User: The target is the group-specific protein from Sporosarcina.

Target sequence: MIEIAIDRNQIEEMAREAIREKLKAIDQEVYFMDSKQVLKYVNMSWNSFNTHILNDPNFHAAIRLGNKWLFDKKELDQYLADFFIAVRDVGGDIQKYTKR

Starting antibody Fv, VH and VL: VH: DVQLQESGPSLVKPSQTLSLTCSVTGDYFRSNHWSWIRKFPGNRLEYMGYVGPTGNTVYNPSLKSRISITRDTSKNQYYLDLNSVTTEDTATYYCANTVRGYWGQGTLVTVSA VL: DIVLTQSPATLSVTPGNSVSLSCRASQSVLKYLHWYQQKSHESPRLLIKYATTLESGIPSRFRGRGRGTRFRLSINSVETEDFGMYFCQQLFSRVFTFGGGTKLEIK

Co-folded model of the target and the binder:
């Protein structure tokens, strides 16, 4: 006979699930990405993203949640449109863009 | 909800180091860029530099050999050190985040013998 | 080094009239230009961010326009509280330089 007991990890997972559902209900028009999703989305390494985008004072899409980064996709897309233009204007030289 | 306040001496002698502190209240200190600006007599503003969320710094080249901007995230403070001052460094000094529009009230620093 | 040239240096206006202030950049700064107001004995106040976006709490009589190297700040129906200094600031290049300012004064 297998006895099922609620442990601390199960309580934490239930709490995380409840938080996710509340965030979805509040913000139907907003999409958040974690850093893994962002790196895949922009096709960059963390070091490259950190150096060229995250450290830009004009980048406003990032939110710190404890030790994790979350990114507002709508604000990220707006920034990336300008970023693409700015990098293109220096011939695609991302290092020259950052040192501008 | 974010407030900045400069503190430090109002009088510094030539050749000494001008040292200022900015105290920031609010939850945004660690993730933001924090700058120093000075306003000379005659209403000219000079952007001196900033310190960013990784401790990264950017300095005005005209000041690069004399300026240091550092921070202490445990105190929500960041600092300006300007070495080897002359009377030309007399100005009102502001701590600010000019991207977001946050400014301290400014502190007049006079460099005089 | 990006130089911002503001004109005119002084602009005299009767309250109720409209004015336009100019900021020209020595090279393109795209949209990365802020407009600040500074009155005597006050800290600078952000009016317009990123060339065209009105900062929260700023009256709608202020309008920014431009992109690249040419920018303007318009004030429709100037009020007595609007007199003071106006600065543009570029946020494109690493050192976020300011223009020399325009003094808006009562005629």
């Amino acid at each position: 006979m297998i006895e099922i007991a609620i442990d601390r990890n199960q309580i934490e997972e239930m709490a995380r699930e409840a938080i996710r559902e509340k965030l979805k209900a509040i913000d139907q028009e907003v999409y958040f990405m974690d850093s893994k999703q962002v790196l895949k989305y922009v096709n960059m390494s963390w070091n490259s993203f950190n150096t060229h985008i995250l450290n830009d004072p004009n980048f406003h899409a990032a939110i710190r949640l404890g030790n994790k980064w979350l990114f507002d996709k709508k604000e990220l897309d707006q920034y990336l449109a300008d970023f693409f233009i700015a990098v293109r204007d220096v011939g695609g030289d991302i290092q020259k863009y950052t040192k501008r | 909800d974010v407030q900045l306040q400069e503190s430090g001496p109002s009088l510094v002698k030539p050749s000494q180091t001008l040292s200022l502190t900015c105290s920031v209240t609010g939850d945004y200190f660690r993730s933001n860029h924090w700058s120093w600006i000075r306003k000379f007599p005659g209403n000219r503003l000079e952007y001196m530099g900033y310190v960013g969320p990784t401790g990264n710094t950017v300095y005005n080249p005209s000041l690069k050999s004399r300026i240091s901007i550092t921070r202490d995230t445990s105190k929500n403070q960041y600092y300006l050190d300007l070495n080897s001052v002359t009377t030309e460094d007399t100005a009102t000094y502001y701590c600010a985040n000019t991207v977001r529009g946050y400014w301290g009230q400014g502190t007049l620093v006079t460099v005089s013998a | 080094d990006i130089v911002l040239t503001q004109s005119p240096a002084t602009l005299s206006v009767t309250p109720g009239n409209s004015v336009s202030l100019s900021c020209r950049a020595s090279q393109s700064v795209l949209k990365y230009l802020h407009w600040y107001q500074q009155k005597s004995h006050e800290s600078p106040r952000l009016l317009i961010k990123y060339a065209t976006t009105l900062e929260s709490g700023i009256p709608s009589r202020f309008r920014g326009r431009g992109r690249g190297t040419r920018f303007r700040l318009s004030i429709n129906s100037v009020e007595t509280e609007d007199f003071g200094m106006y600065f543009c600031q570029q946020l494109f290049s690493r050192v976020f330089t300011f223009g020399g300012g325009t003094k808006l004064e009562i005629k």

Advisor: All structures here, and all verdicts on whether binding rises, falls or holds, are computed rather than measured.

User: Numbering each chain sequentially, the first variant is VL p.Leu30Glu/p.Lys31Leu. In CDR-L1, Leu30 rests on target Ala86 and Lys31 forms a salt bridge with target Asp82. What happens?

Advisor: The pair is expected to reduce affinity, so the start remains the working design. Neither new residue holds a steady contact. Losing both the charge pair and the nonpolar contact probably loosens the grip on this acidic helix.

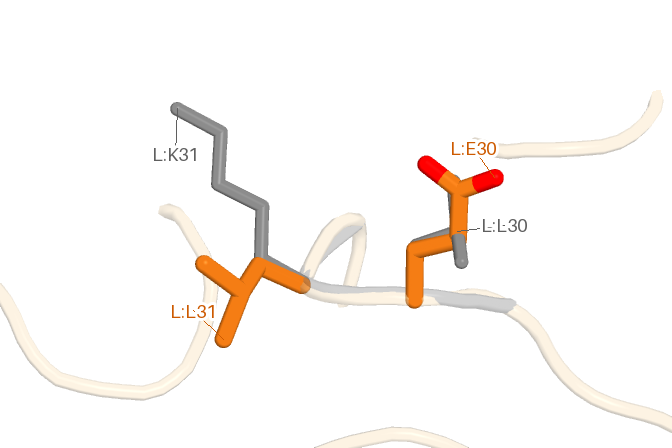
VL p.Leu30Glu/p.Lys31Leu, with the old binder overlaid on the new pose, old side chains gray and new ones orange; target residues, blue elsewhere, are too distant to draw. The close-ups each come from a single predicted structure, whose polar contacts are dashed; the discussion ignores those that don't recur across predictions.

User: What about VH p.Arg30Ile with VL p.Ser93Thr? Arg30 in CDR-H1 sits near target Arg64, and Ser93 in CDR-L3 hydrogen-bonds to the target's Arg100 backbone.

Advisor: This is expected to be a stronger binder and becomes the working design. Ile30 packs against Arg64, Thr93 trades the bond for packing on Arg100, and VH Ser31 gains a bond to target Ala62. Relief of charge repulsion is a likely reason, though neither swap is isolated.

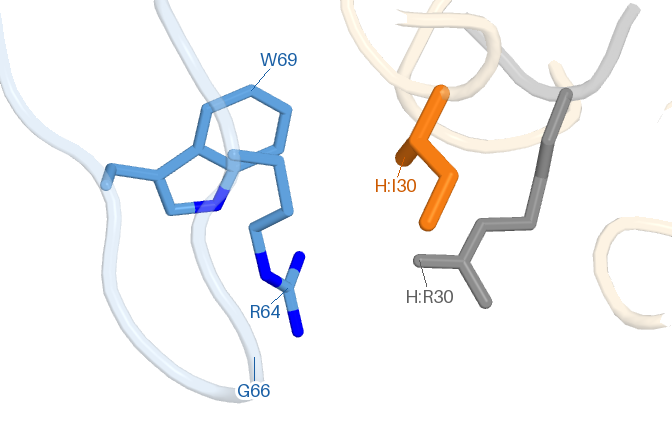
VH p.Arg30Ile with target Arg64, Gly66 and Trp69.

User: Next is VH p.Val99Asn with VL p.Leu91Met. Val99 in CDR-H3 touches target Pro57 and His60; Leu91 in CDR-L3 bonds through its backbone to target Asn58.

Advisor: Predicted affinity is about the same, and the working design stays. Asn99 keeps Pro57 and exchanges His60 for a hydrogen bond to Asn58, perhaps an even trade. Met91 preserves the backbone bond.

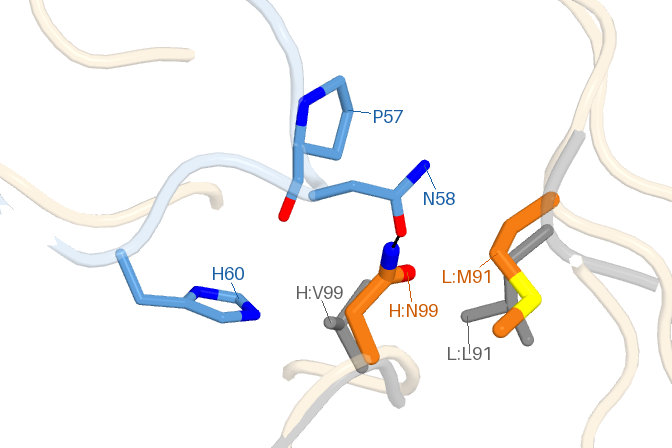
VH p.Val99Asn and VL p.Leu91Met with target Pro57, Asn58 and His60.

User: And VL p.Tyr50Phe/p.Thr93Ile? Tyr50 in CDR-L2 packs on and hydrogen-bonds to target Asn58, while Thr93 lies against target Arg100.

Advisor: It is inferior by the score and is dropped. Both packing contacts survive, but Phe50 has no hydroxyl to bond with Asn58. That may be the cost, although Ile93 could contribute.

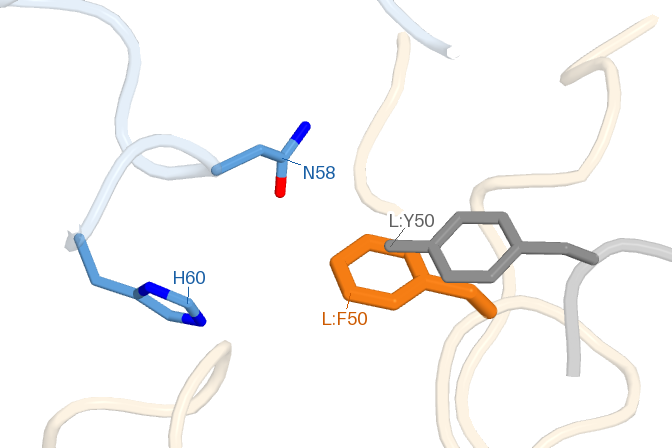
VL p.Tyr50Phe with target Asn58 and His60.

User: VL p.Leu91Tyr/p.Thr93Val alters the residue whose backbone binds target Asn58 and the one touching target Arg100. How does it fare?

Advisor: A weaker binder is expected, so neither swap stays. Val93 still touches Arg100, but Tyr91 only packs on Asn58. VL Tyr50 switches its bond from Asn58 to target Asp82, and VL Lys31 loses its salt bridge. The bulky ring may disturb this polar network.

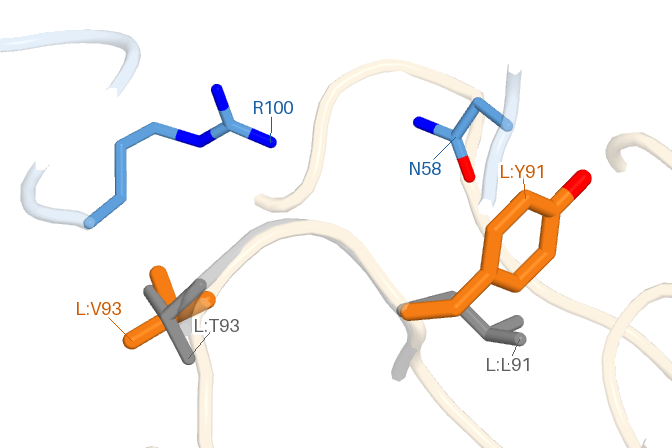
VL p.Leu91Tyr/p.Thr93Val with target Asn58 and Arg100.

User: Consider VH p.His33Ser with VL p.Phe96Leu. His33 in CDR-H1 bonds to the target's Asn55 backbone and packs on Asn55 and Pro57. Phe96 in CDR-L3 also touches Pro57.

Advisor: The score is essentially level, leaving the working design unchanged. Ser33 keeps only Pro57, and Leu96 has no steady contact. VH Tyr50 picks up a bond to the Asn55 backbone, which may compensate.

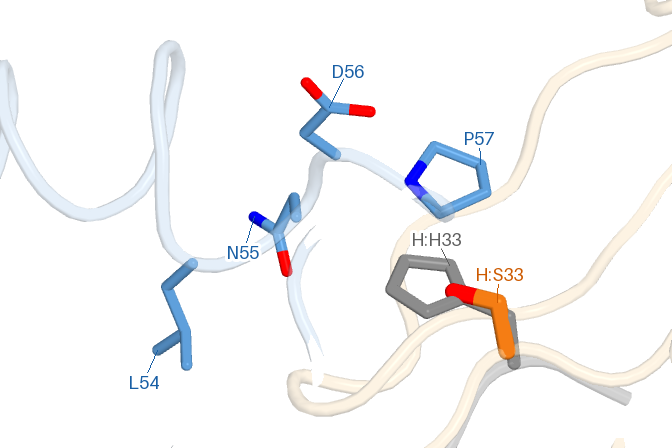
VH p.His33Ser with target Leu54, Asn55, Asp56 and Pro57.

User: What of VH p.Pro53Tyr with VL p.Arg94Pro? Pro53 in CDR-H2 grazes target Leu54, Asn55 and Trp69; Arg94 in CDR-L3 rests on target Lys99.

Advisor: Little change in affinity is expected, and the pair is not kept. Tyr53 packs on Trp69, while Pro94 only brushes target Arg100. The pose shifts, and new contacts from VH Tyr28 and Phe29 may offset those VH Ser31 loses.

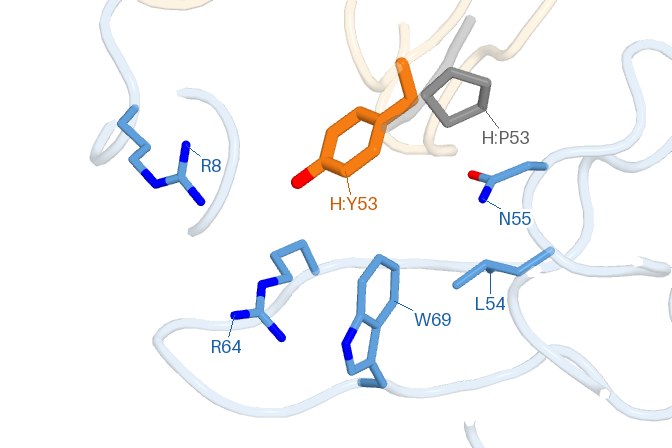
VH p.Pro53Tyr with target Arg8, Leu54, Asn55, Arg64 and Trp69.

User: Now VH p.Tyr50Arg with VL p.Leu30Ile. This Tyr50, in CDR-H2, lies against target Pro57, and Leu30 against target Ala86.

Advisor: The variant scores about even, so the working design holds. Arg50 still packs on Pro57, and Ile30 reaches target Asp89 as well as Ala86. Both seem to preserve the original packing roles.

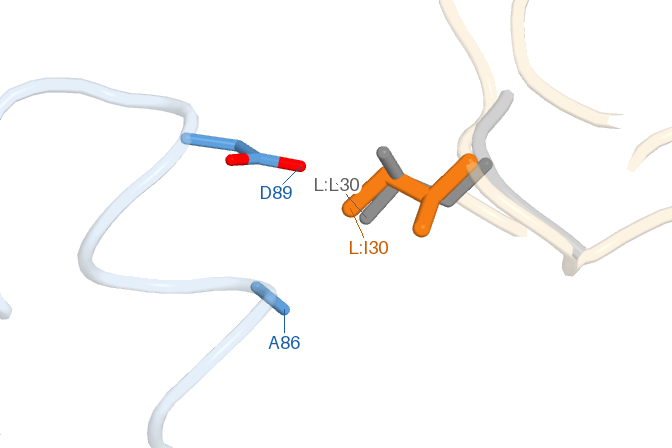
VL p.Leu30Ile with target Ala86 and Asp89.

User: How about VH p.Ser31Gly/p.Arg100Tyr? Ser31 bonds to the target's Ala62 backbone and packs on Ala62 and Ile63. VH Arg100, in CDR-H3, touches target His60.

Advisor: These swaps are expected to reduce affinity and are discarded. Tyr100 keeps His60 and adds a hydrogen bond to it, but Gly31 merely skims target Trp69. Having no side chain to lay against the strand is the likelier cause.

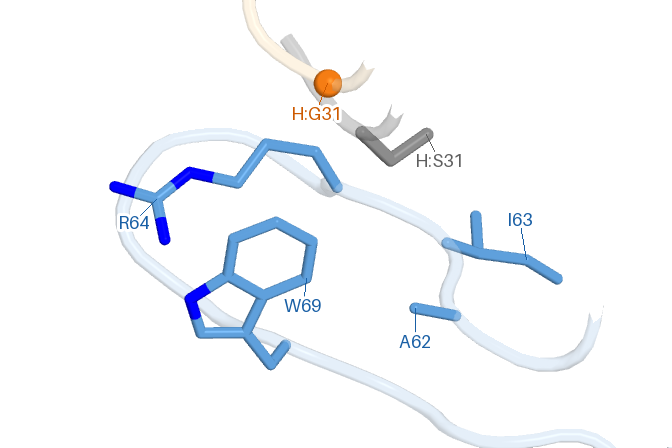
VH p.Ser31Gly with target Ala62, Ile63, Arg64 and Trp69.

User: VH p.Ser31Thr/p.Asn56Leu changes that same serine, along with a CDR-H2 asparagine touching target Asn55. What follows?

Advisor: It is superior by the score and becomes the working design. Thr31 loses the hydrogen bond but packs along Ala62, Ile63 and Arg64, while Leu56 keeps Asn55. VH His33 now bonds to the backbone of target Leu54 and Asp56 instead of Asn55. Fuller packing and this reseating may explain the gain, which belongs to the pair.

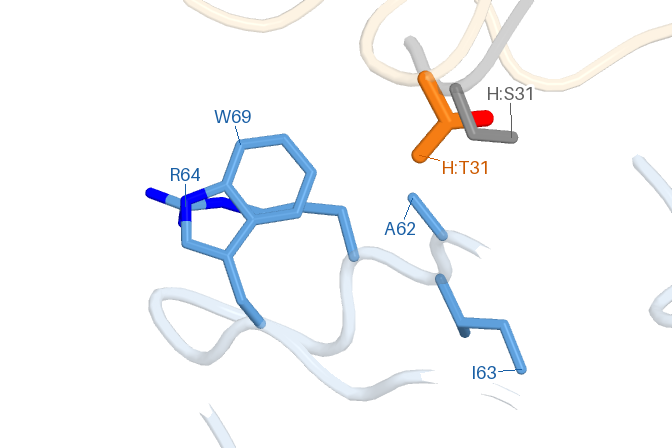
VH p.Ser31Thr with target Ala62, Ile63, Arg64 and Trp69.

User: And VL p.Val95Thr/p.Phe96Leu? Val95 in CDR-L3 has no steady target contact, and Phe96 touches target Pro57.

Advisor: Affinity is expected to hold, and the swaps are not adopted. Thr95 also stays clear of the target, and Leu96 hardly reaches Pro57. The ring seems dispensable, perhaps because VH residues also cover that proline.

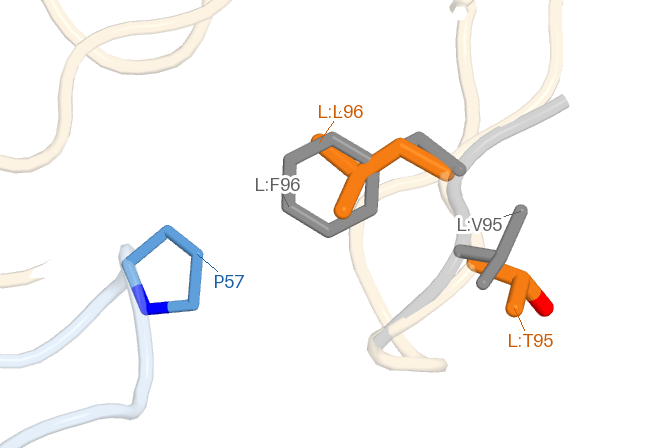
VL p.Val95Thr/p.Phe96Leu with target Pro57.

User: VL p.Leu91Thr/p.Phe96Leu pairs that swap by Pro57 with one at the backbone link to target Asn58. Any difference?

Advisor: Hardly any by the score, so the working design stands. Thr91 retains the backbone bond and adds a side-chain bond, while VL Tyr50 stops packing on Asn58 and Leu96 again only grazes Pro57. The gains and losses may cancel.

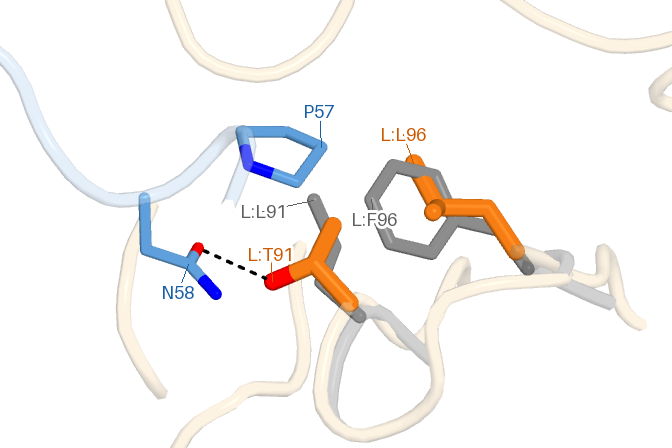
VL p.Leu91Thr/p.Phe96Leu with target Pro57 and Asn58.

User: Then VH p.Tyr50Lys with VL p.Leu30Phe. Tyr50 now bonds to the target's Asn55 backbone besides touching Pro57; Leu30 still meets target Ala86.

Advisor: This is expected to be a weaker binder and is set aside. Lys50 keeps both contacts and adds a bond to Asn55, and Phe30 covers Ala86 and Asp89, so their own contacts don't explain the drop. It may reflect backbone bonds lost elsewhere, from VH His33 to target Asp56 and from VL Arg94 to target Thr51 and His52.

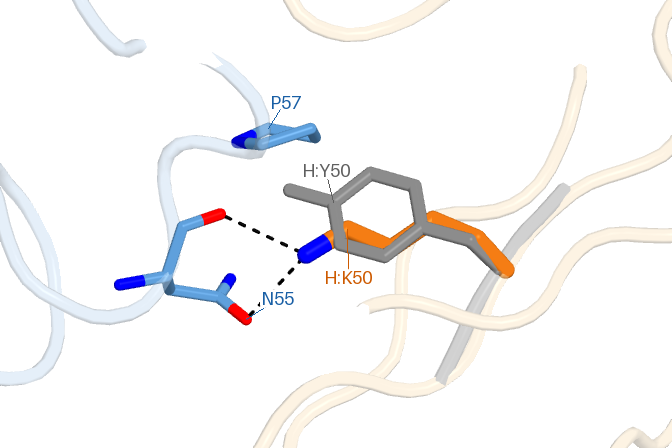
VH p.Tyr50Lys with target Asn55 and Pro57, the old binder overlaid on the new pose.

User: What about VH p.His33Arg with VL p.Phe92Ile? His33 grips the target from Leu54 to Pro57. Phe92 in CDR-L3 packs on target Tyr97 and Arg100 and bonds to the latter through its backbone.

Advisor: It is far inferior by the score and is not kept. The complex cannot be modelled reliably, so the new contacts are unknown. Arginine may be too long for a site that tolerated serine, or isoleucine may poorly replace the aromatic ring.

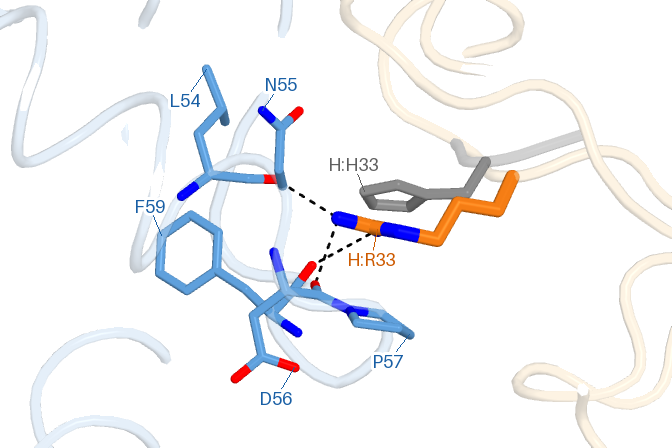
VH p.His33Arg with target Leu54, Asn55, Asp56, Pro57 and Phe59.

User: Next comes VH p.Tyr28Glu/p.Thr31Ile, in CDR-H1. Tyr28 now has no steady contact, while Thr31 lies along target Ala62, Ile63 and Arg64.

Advisor: Comparable affinity is expected, and the working design is unchanged. Glu28 only brushes Arg64, and Ile31 keeps the threonine's contacts. Packing seems to matter more here than a hydroxyl.

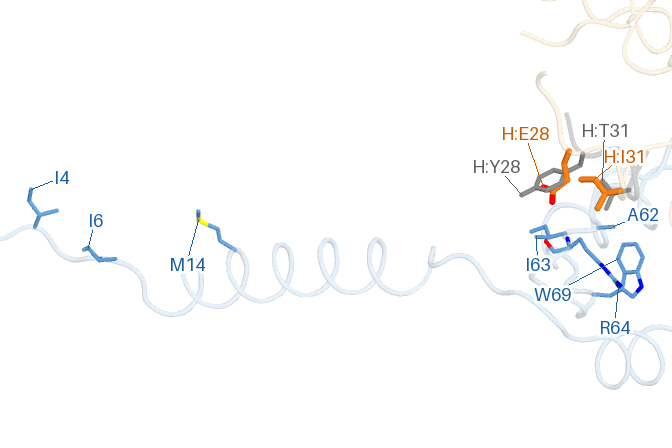
VH p.Tyr28Glu/p.Thr31Ile with target residues including Ala62, Ile63, Arg64 and Trp69.

User: And VH p.Asp27Gly/p.Thr54Tyr? Asp27 in CDR-H1 makes no steady contact. Thr54 in CDR-H2 hydrogen-bonds to target Asn50 and packs on it and Trp69.

Advisor: Reduced affinity is expected, so both are dropped. Tyr54 extends its packing to target Trp46 but loses the Asn50 bond, which may matter more. Gly27 remains out of contact, though it could loosen the loop.

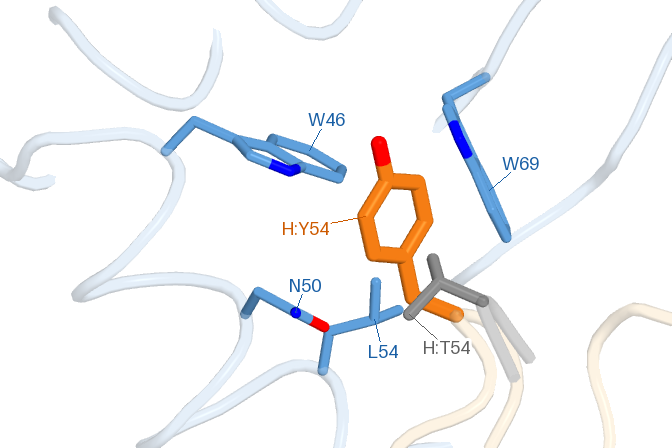
VH p.Thr54Tyr with target Trp46, Asn50, Leu54 and Trp69.

User: Which design is best overall?

Advisor: The one carrying VH p.Arg30Ile/p.Ser31Thr/p.Asn56Leu and VL p.Ser93Thr. It is expected to be a far stronger binder than the start, and its interface is modelled with confidence.

Final sequences: VH: DVQLQESGPSLVKPSQTLSLTCSVTGDYFITNHWSWIRKFPGNRLEYMGYVGPTGLTVYNPSLKSRISITRDTSKNQYYLDLNSVTTEDTATYYCANTVRGYWGQGTLVTVSA VL: DIVLTQSPATLSVTPGNSVSLSCRASQSVLKYLHWYQQKSHESPRLLIKYATTLESGIPSRFRGRGRGTRFRLSINSVETEDFGMYFCQQLFTRVFTFGGGTKLEIK

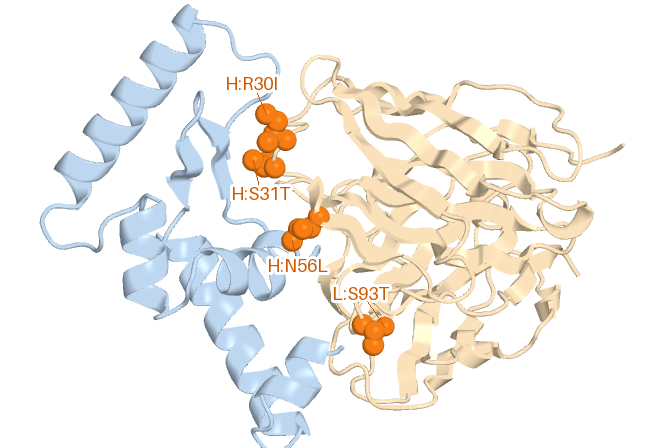
The final complex, target pale blue and binder pale orange, with side chains that differ from the start as orange spheres.

User: What does this target want from a binder?

Advisor: Allowing for the swaps coming in pairs, the predictions favor uncharged packing against the target's Ala62 to Arg64 strand, with isoleucine at VH 30 and threonine or isoleucine at VH 31. Around target Leu54 to Asn58, they favor hydrogen bonds from VH His33, VL Tyr50 and the VL 91 backbone, where leucine, methionine or threonine fits, with VH Leu56 packing alongside. Farther out, they favor VH Thr54 bonding to target Asn50, an aliphatic VL 30 on Ala86, VL Lys31 pairing with Asp82, and VL Phe92 on Tyr97 and Arg100. VL 95 and 96 appear more forgiving.

The predictions argue against a positive charge at VH 30, glycine at VH 31, bulky rings at VH 54 or VL 91, and removing the VL Tyr50 hydroxyl or the VL Lys31 charge. Above all, they disfavor combining arginine at VH 33 with isoleucine at VL 92.